Design review of a minibinder against a Bacillus alpha/beta hydrolase

A tryptophan on one of the target's helices marked this site, amid hydrophobic helical surface and histidine-bearing loops. The target was an alpha/beta hydrolase from Bacillus, possibly a single domain of it, and the binder was a 94-residue minibinder. No binder here was made or tested; all structures and binding effects were predicted.

Target sequence: MNKMVLLDGGYHHGKMNANYFAELYKGTKEGECPPRLLEEEITHYEKDFDEYTFDNKEAFIQSEKMVYSRWSPLIERAVYDLMRKEDNKVKWHATGDTARSVIKFQYKVYKTLKSHKIKNDILLLYCDLPDNYLEIRELQIKEFKKRIDITTKLYTDTGHLMHWDRPEEIAADVLHWFI

Starting binder: GFFNPLPADFSLDGRDKTLFFLASDFSKDPKKDKIRMSALVIVYDKKSGKVSIYPATISLSPDGIEIKLASDGSPDTKKKVSKVLEELLKKFFS

Predicted complex (target, then binder):
Amino acid sequence: MNKMVLLDGGYHHGKMNANYFAELYKGTKEGECPPRLLEEEITHYEKDFDEYTFDNKEAFIQSEKMVYSRWSPLIERAVYDLMRKEDNKVKWHATGDTARSVIKFQYKVYKTLKSHKIKNDILLLYCDLPDNYLEIRELQIKEFKKRIDITTKLYTDTGHLMHWDRPEEIAADVLHWFI
Amino acid sequence: GFFNPLPADFSLDGRDKTLFFLASDFSKDPKKDKIRMSALVIVYDKKSGKVSIYPATISLSPDGIEIKLASDGSPDTKKKVSKVLEELLKKFFS
Repeated sequence: MNKMVLLDGGYHHGKMNANYFAELYKGTKEGECPPRLLEEEITHYEKDFDEYTFDNKEAFIQSEKMVYSRWSPLIERAVYDLMRKEDNKVKWHATGDTARSVIKFQYKVYKTLKSHKIKNDILLLYCDLPDNYLEIRELQIKEFKKRIDITTKLYTDTGHLMHWDRPEEIAADVLHWFI
Repeated sequence: GFFNPLPADFSLDGRDKTLFFLASDFSKDPKKDKIRMSALVIVYDKKSGKVSIYPATISLSPDGIEIKLASDGSPDTKKKVSKVLEELLKKFFS
């Protein structure tokens, strides 16, 4: 295995992320809280995932349409498969427990970067949405590059689920990387 | 997050193809015995260079792997692509 592609992932640095948003919101109502500890960050995302709840499938679809810059019948069919019915509501397939697991894994990756050389040639595809995340993504990627030799490409007007937002462009870049 | 397993070569209707897939938003939850992922499946025709793209969801559970392709392609094509992807995922998660 010589080559790898990362889709808006692998560079997360929990402490940098928390400090950035604490400073950004300093002096505002939201910023009156102390900087988040790891467990507080986990609890925040658990709540966000669990609150992504809708009365019916149509409401879920309408919310997803507002998030994607590019919507198609194919993506709509795929999004229907991401729904989970629970207690007469429609929720995201990923739960708060999923969010907890992801954040713990990201923090573990941060802690283990020093002790391991990644041997793969890595292409990191990342995105600019939401607007308030781009700066901290780039700061984290800059820190990531100090430890790992990676090639990066920014996709503009693109959300975290890049492979569904821009499937053709992502596919083309993946193919060029491997072929 | 995401990951990128090794490409898989296969034959479809007498044509040599390579399958790539990208998946994100997955986790293992032993209490629910199921993981579900958003994915993009890319099928490359080695001779013509033609690319076919399938948004997909993948579910992993003790009962096996369930793959749903969002595609206008024929049911036979979807079934064959899904079978190749299933075998690739078994190798990756074994």

Each round edited the binder's parent sequence, the best design up to that point, and was compared with it.

Round 1. The edits were L to I at position 40 and I to V at position 42, in the third strand. L40 had rested on target H163 and P167, and I42 on target A171, V174 and L175. With this pair, predicted affinity fell. I40 kept only H163 and V42 only A171, suggesting that earlier branching and a shorter side chain left this helical surface less well covered.

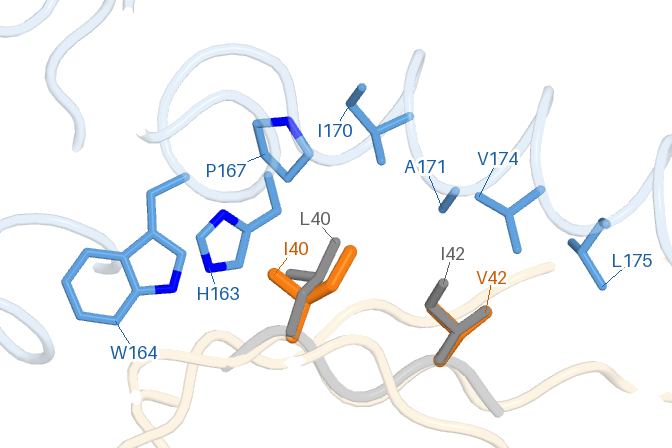
L to I at position 40 and I to V at position 42 near target H163, P167 and A171, with old side chains gray, new ones orange and target residues blue. Throughout, dashed lines are the polar contacts of just the one model drawn; the description keeps to bonds found in a majority of the models.

Round 2. R to N at position 36 accompanied L to Y at position 40. R36 had touched target H93 and hydrogen-bonded to the backbone of target D81 and M83, while L40 covered H163 and P167. These edits strongly disfavored predicted binding, leaving no reliable pose. Asparagine may have been too short, or tyrosine too bulky.

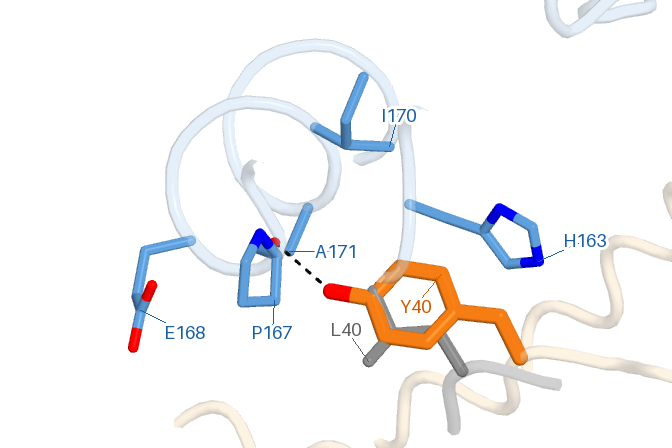
L to Y at position 40, near target H163, P167 and I170.

Round 3. R to E at position 36 alone replaced the arginine that reached target D81, M83 and H93. It seemed to hurt modelled binding badly, and the binder could not be placed with confidence. Glutamate cannot donate arginine's hydrogen bonds, and target D81 may have repelled it.

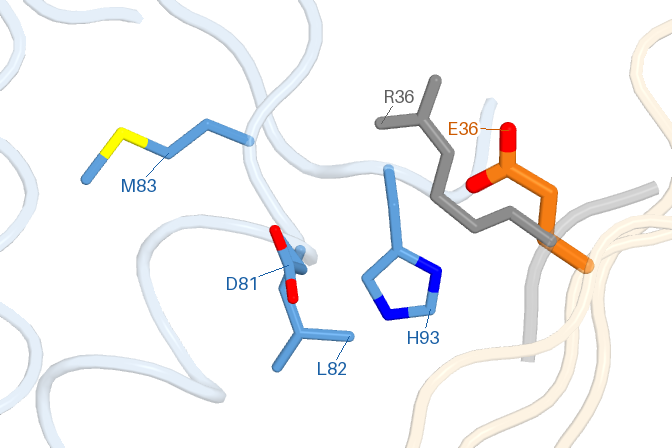
R to E at position 36, near target D81, M83 and H93.

Round 4. L to V at position 40 came with A to I at position 56, in the fourth strand. L40 had lain against target H163 and P167, whereas A56 only grazed target W164. The substitutions sharply reduced predicted affinity. No dependable complex emerged, and neither edit's share could be separated here.

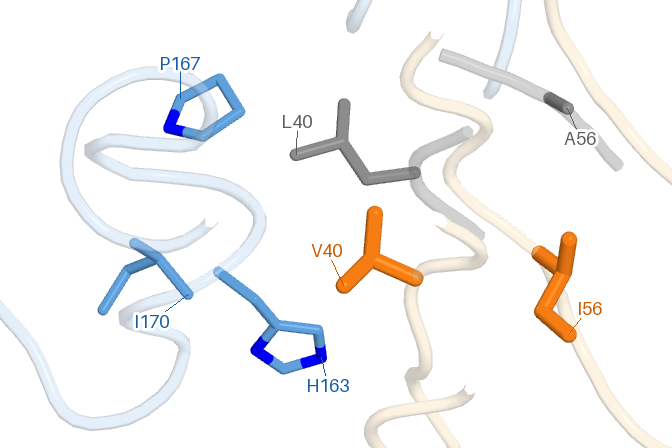
The variant with L to V at position 40 and A to I at position 56, near target H163, P167 and I170.

Round 5. The edits were F to L at position 2, D to S at position 25 and A to P at position 70. F2 had contacted target L6, D25 had brushed target H93, H160 and L161, and A70 had met target R77 and A78. The computed interface was far worse than the parent's, with no trustworthy pose. Proline may have disrupted the fifth strand, although it was not tried alone.

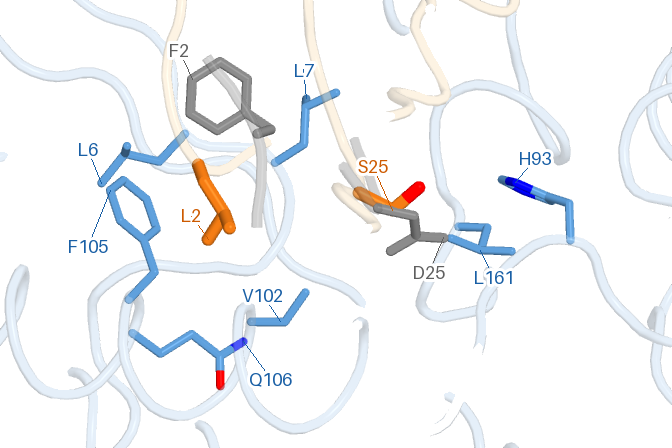
F to L at position 2 and D to S at position 25, near target L6, H93 and L161.

Round 6. The edit was S to E at position 38, in the third strand. S38 had touched target W164 and bonded to target H163 through both side chain and backbone. Predicted affinity rose, and this became the parent sequence. In a shifted pose, E38 kept the backbone bond, hydrogen-bonded to target H93 and lay against target L82, L161 and W164. Its length probably let it combine nonpolar packing with a polar contact beyond serine's reach.

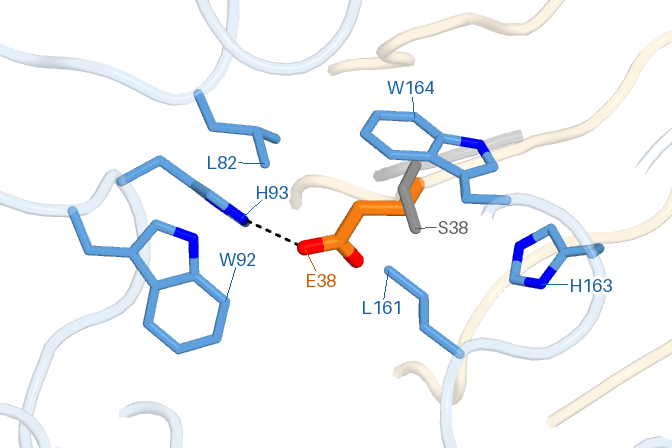
S to E at position 38, among target L82, H93, L161, H163 and W164.

Round 7. S to D at position 27, A to K at position 70 and D to L at position 72 were combined. S27 had touched target S101, A70 had touched target A78, and D72 had formed a salt bridge with target R77. The combination weighed heavily against predicted binding, and placement became uncertain. Removing an acid and adding a base near R77 may have created repulsion.

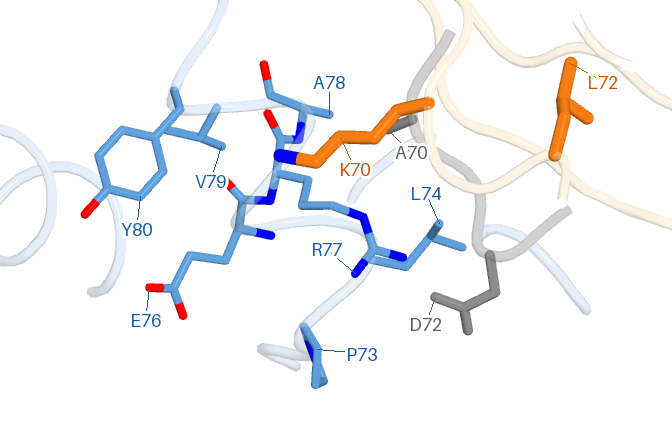
A to K at position 70 and D to L at position 72, overlaid on the earlier pose near target R77 and A78.

Round 8. A to G at position 39 altered a strand residue whose backbone hydrogen-bonded to target W164. It appeared very damaging to modelled binding, yielding no credible pose. Glycine can make the same bond, so the likelier cause was a more flexible strand.

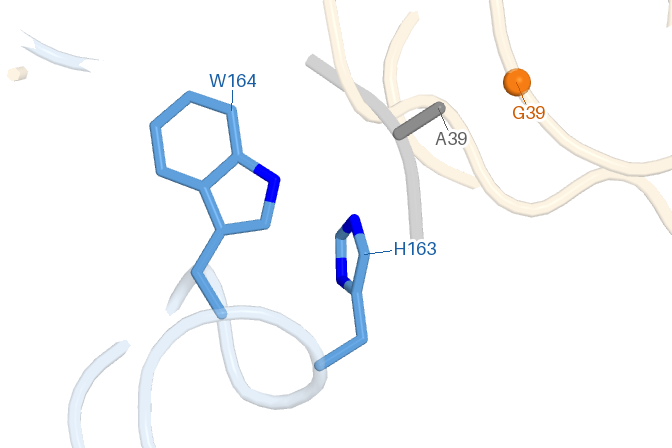
A to G at position 39, beside target H163 and W164.

Round 9. The edits were F to L at position 2, P to A at position 55 and D to S at position 72. F2 had skimmed target L7, P55 had covered target L74, I75 and W164, and D72 had paired with target R77. The substitutions lowered predicted affinity. L2 reached target V109 and Y110, but A55 lost I75 and S72 scarcely met R77. The lost packing and salt bridge plausibly outweighed the gain.

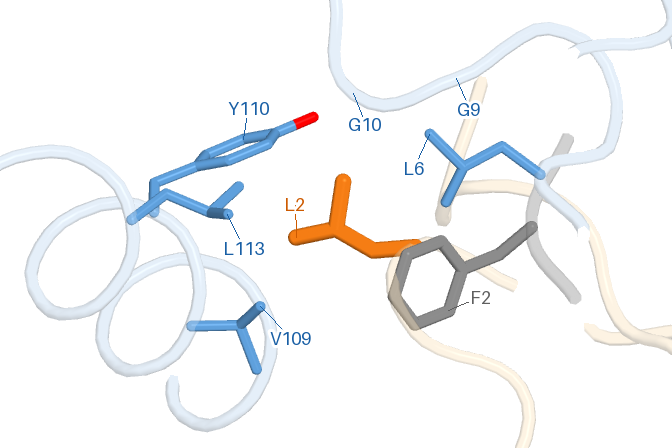
F to L at position 2 near target V109 and Y110, with the old binder overlaid on the new pose.

Round 10. G to Y at position 1 joined A to L at position 39 and P to V at position 55. G1 and A39 had made backbone hydrogen bonds to target L7 and W164 respectively, and P55 had covered target L74, I75 and W164. The predicted interface was much poorer than the parent's. Both bonds survived, Y1 added target H160, and V55 traded I75 for target A78. These contacts did not explain so large a drop.

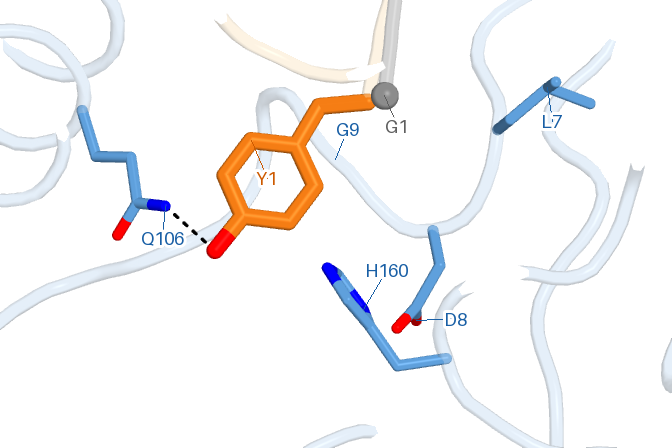
G to Y at position 1, near target L7 and H160.

Round 11. The edits were F to M at position 3, S to N at position 24 and R to L at position 36. F3 had contacted target M4 and L6, S24 had grazed target L161 and H163, and R36 by now rested only on target H93. Predicted affinity increased, and all three edits were carried forward.

The pose shifted, with M3 keeping M4 and L36 lightly touching target H93, A94 and T98. N24 met target L7 and H160, hydrogen-bonding to that histidine's side chain and backbone. Its amide was a plausible source of the gain, though not isolated. Arginine may have become dispensable once its hydrogen bonds were gone.

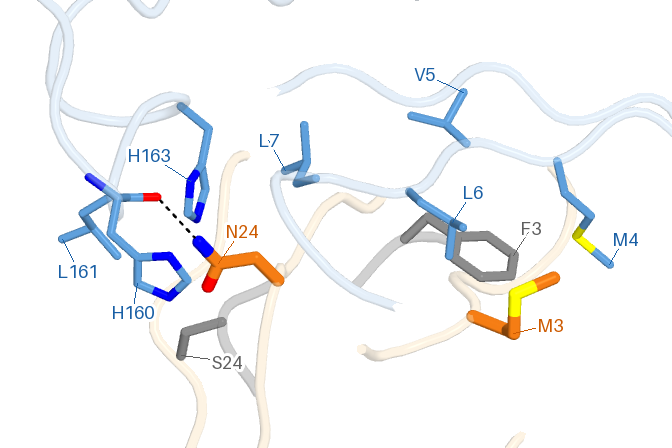
S to N at position 24 and F to M at position 3, near target M4, L7 and H160.

Round 12. F to R at position 20, in the second strand, came with A to K at position 56. F20 had covered target L175, F178 and I179, while A56 only brushed target W164. The pair strongly disfavored computed binding, and no convincing pose remained. A charge probably suited that hydrophobic patch poorly, though lysine may also have contributed.

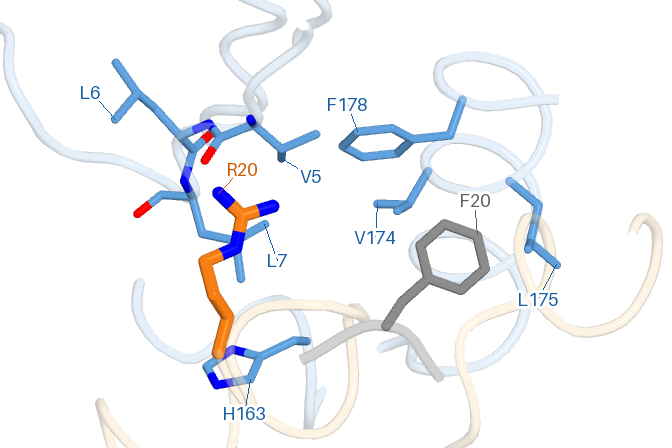
F to R at position 20, overlaid on the earlier pose near target V174, L175 and F178.

Round 13. M to F at position 3 restored the original residue, alongside P to L at position 55. M3 had touched target M4, and P55 target L74, I75, A78 and W164. The pair seemed to help modelled binding and entered the parent sequence. Both positions kept their partners. Elsewhere, binder D25 gained target H160 and binder L40 gained target I170, while binder N24 lost one hydrogen bond. Leucine may have filled its hydrophobic space better, but the credit could not be divided.

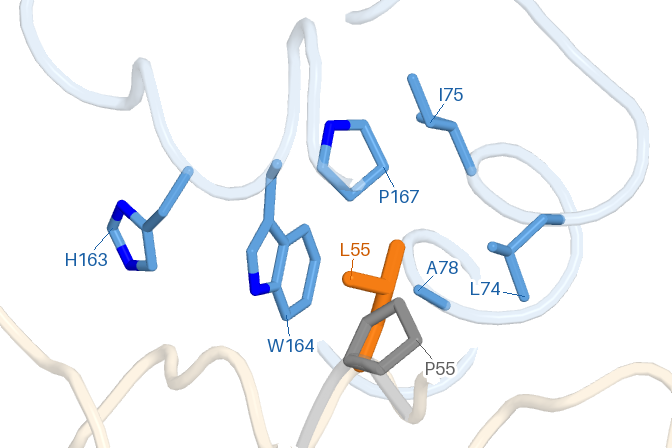
P to L at position 55, among target L74, I75, A78 and W164.

Round 14. The edits were F to E at position 3, F to L at position 20 and I to M at position 42. F3 had met target M4, F20 target L175, F178 and I179, and I42 target A171, V174 and L175. The substitutions were roughly neutral for predicted affinity and were not kept. E3 made no stable contact, L20 lost I179 and M42 lost L175. New contacts may have compensated, from binder N4 to target V5 and from binder P5 to target V174 and F178.

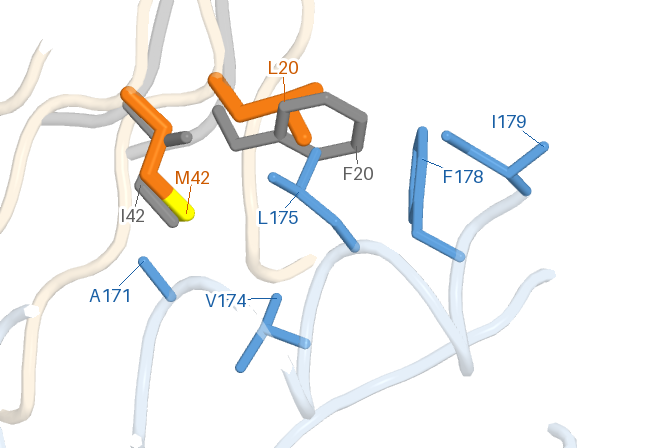
F to L at position 20 and I to M at position 42, near target A171, V174, L175 and F178.

Round 15. A to I at position 56 alone replaced a residue that hardly reached target W164. The computed interface was far worse than the parent's. I56 was equally peripheral, but binder D25 lost its packing on target H160 and binder S71 its backbone bond to target R77. The larger side chain may have disturbed the binder's own fold, which would also fit rounds 4 and 12.

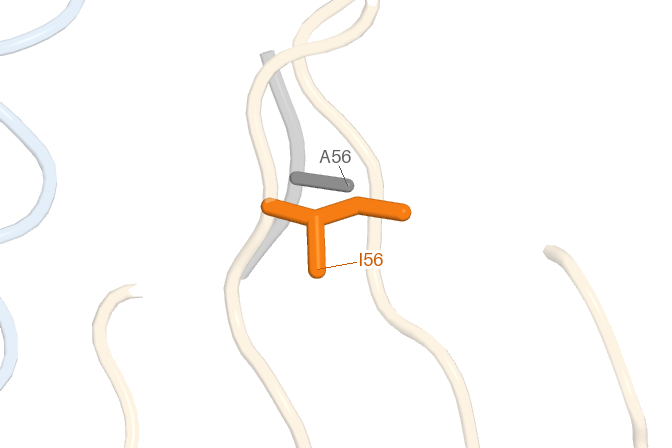
A to I at position 56, with no target residue close enough to be drawn.

Round 16. E to K at position 38 reversed the charge of a residue touching target L82, H93 and W164 and hydrogen-bonded to H93 and H163. Predicted affinity fell. In a shifted pose, K38 formed a salt bridge with target E64 and a hydrogen bond with target Y68, but lost H93. As with serine, missing that histidine may have mattered.

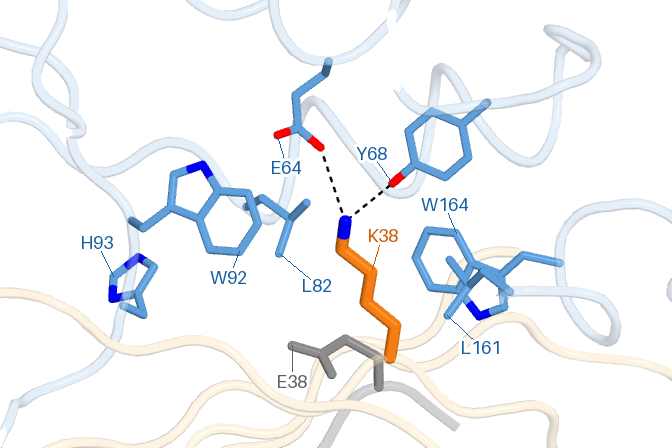
E to K at position 38, near target E64, Y68, H93 and W164.

The best design came from round 13. Carrying N24, L36, E38 and L55, it was predicted to bind far better than the start, with a confidently modelled interface.

Final binder: GFFNPLPADFSLDGRDKTLFFLANDFSKDPKKDKILMEALVIVYDKKSGKVSIYLATISLSPDGIEIKLASDGSPDTKKKVSKVLEELLKKFFS

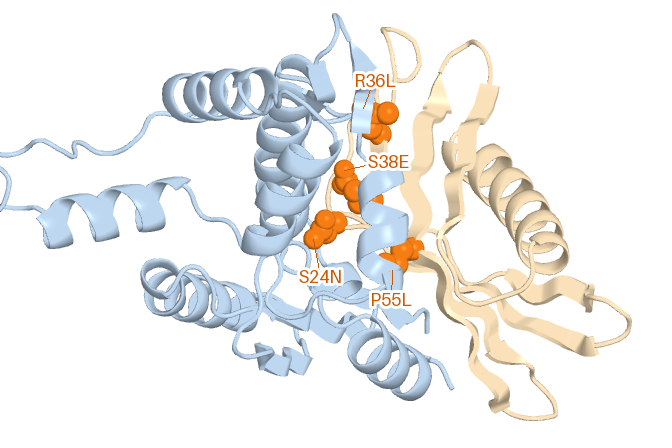
The whole final complex, with the target pale blue, the binder pale orange and side chains that differ from the start as orange spheres.

For this target, the predictions favored hydrophobic strand residues: binder L55 against target L74, I75, A78 and W164, and binder F20, L40 and I42 along the target stretch from H163 to I179. Binder Y44, V51 and I53 extended that surface but were never varied. Polar contacts came from binder E38 to target H93, binder N24 and D25 to target H160, and binder D72 to target R77. Single edits most clearly supported glutamate at position 38 and alanine at positions 39 and 56.

The predictions disfavored lysine at position 38, glycine at 39, added bulk at 56 and, in the starting pose, an acid at 36. On weaker evidence from combined edits, they also argued against charge at position 20, replacing L40 or A70, shortening I42 and giving up the D72 salt bridge.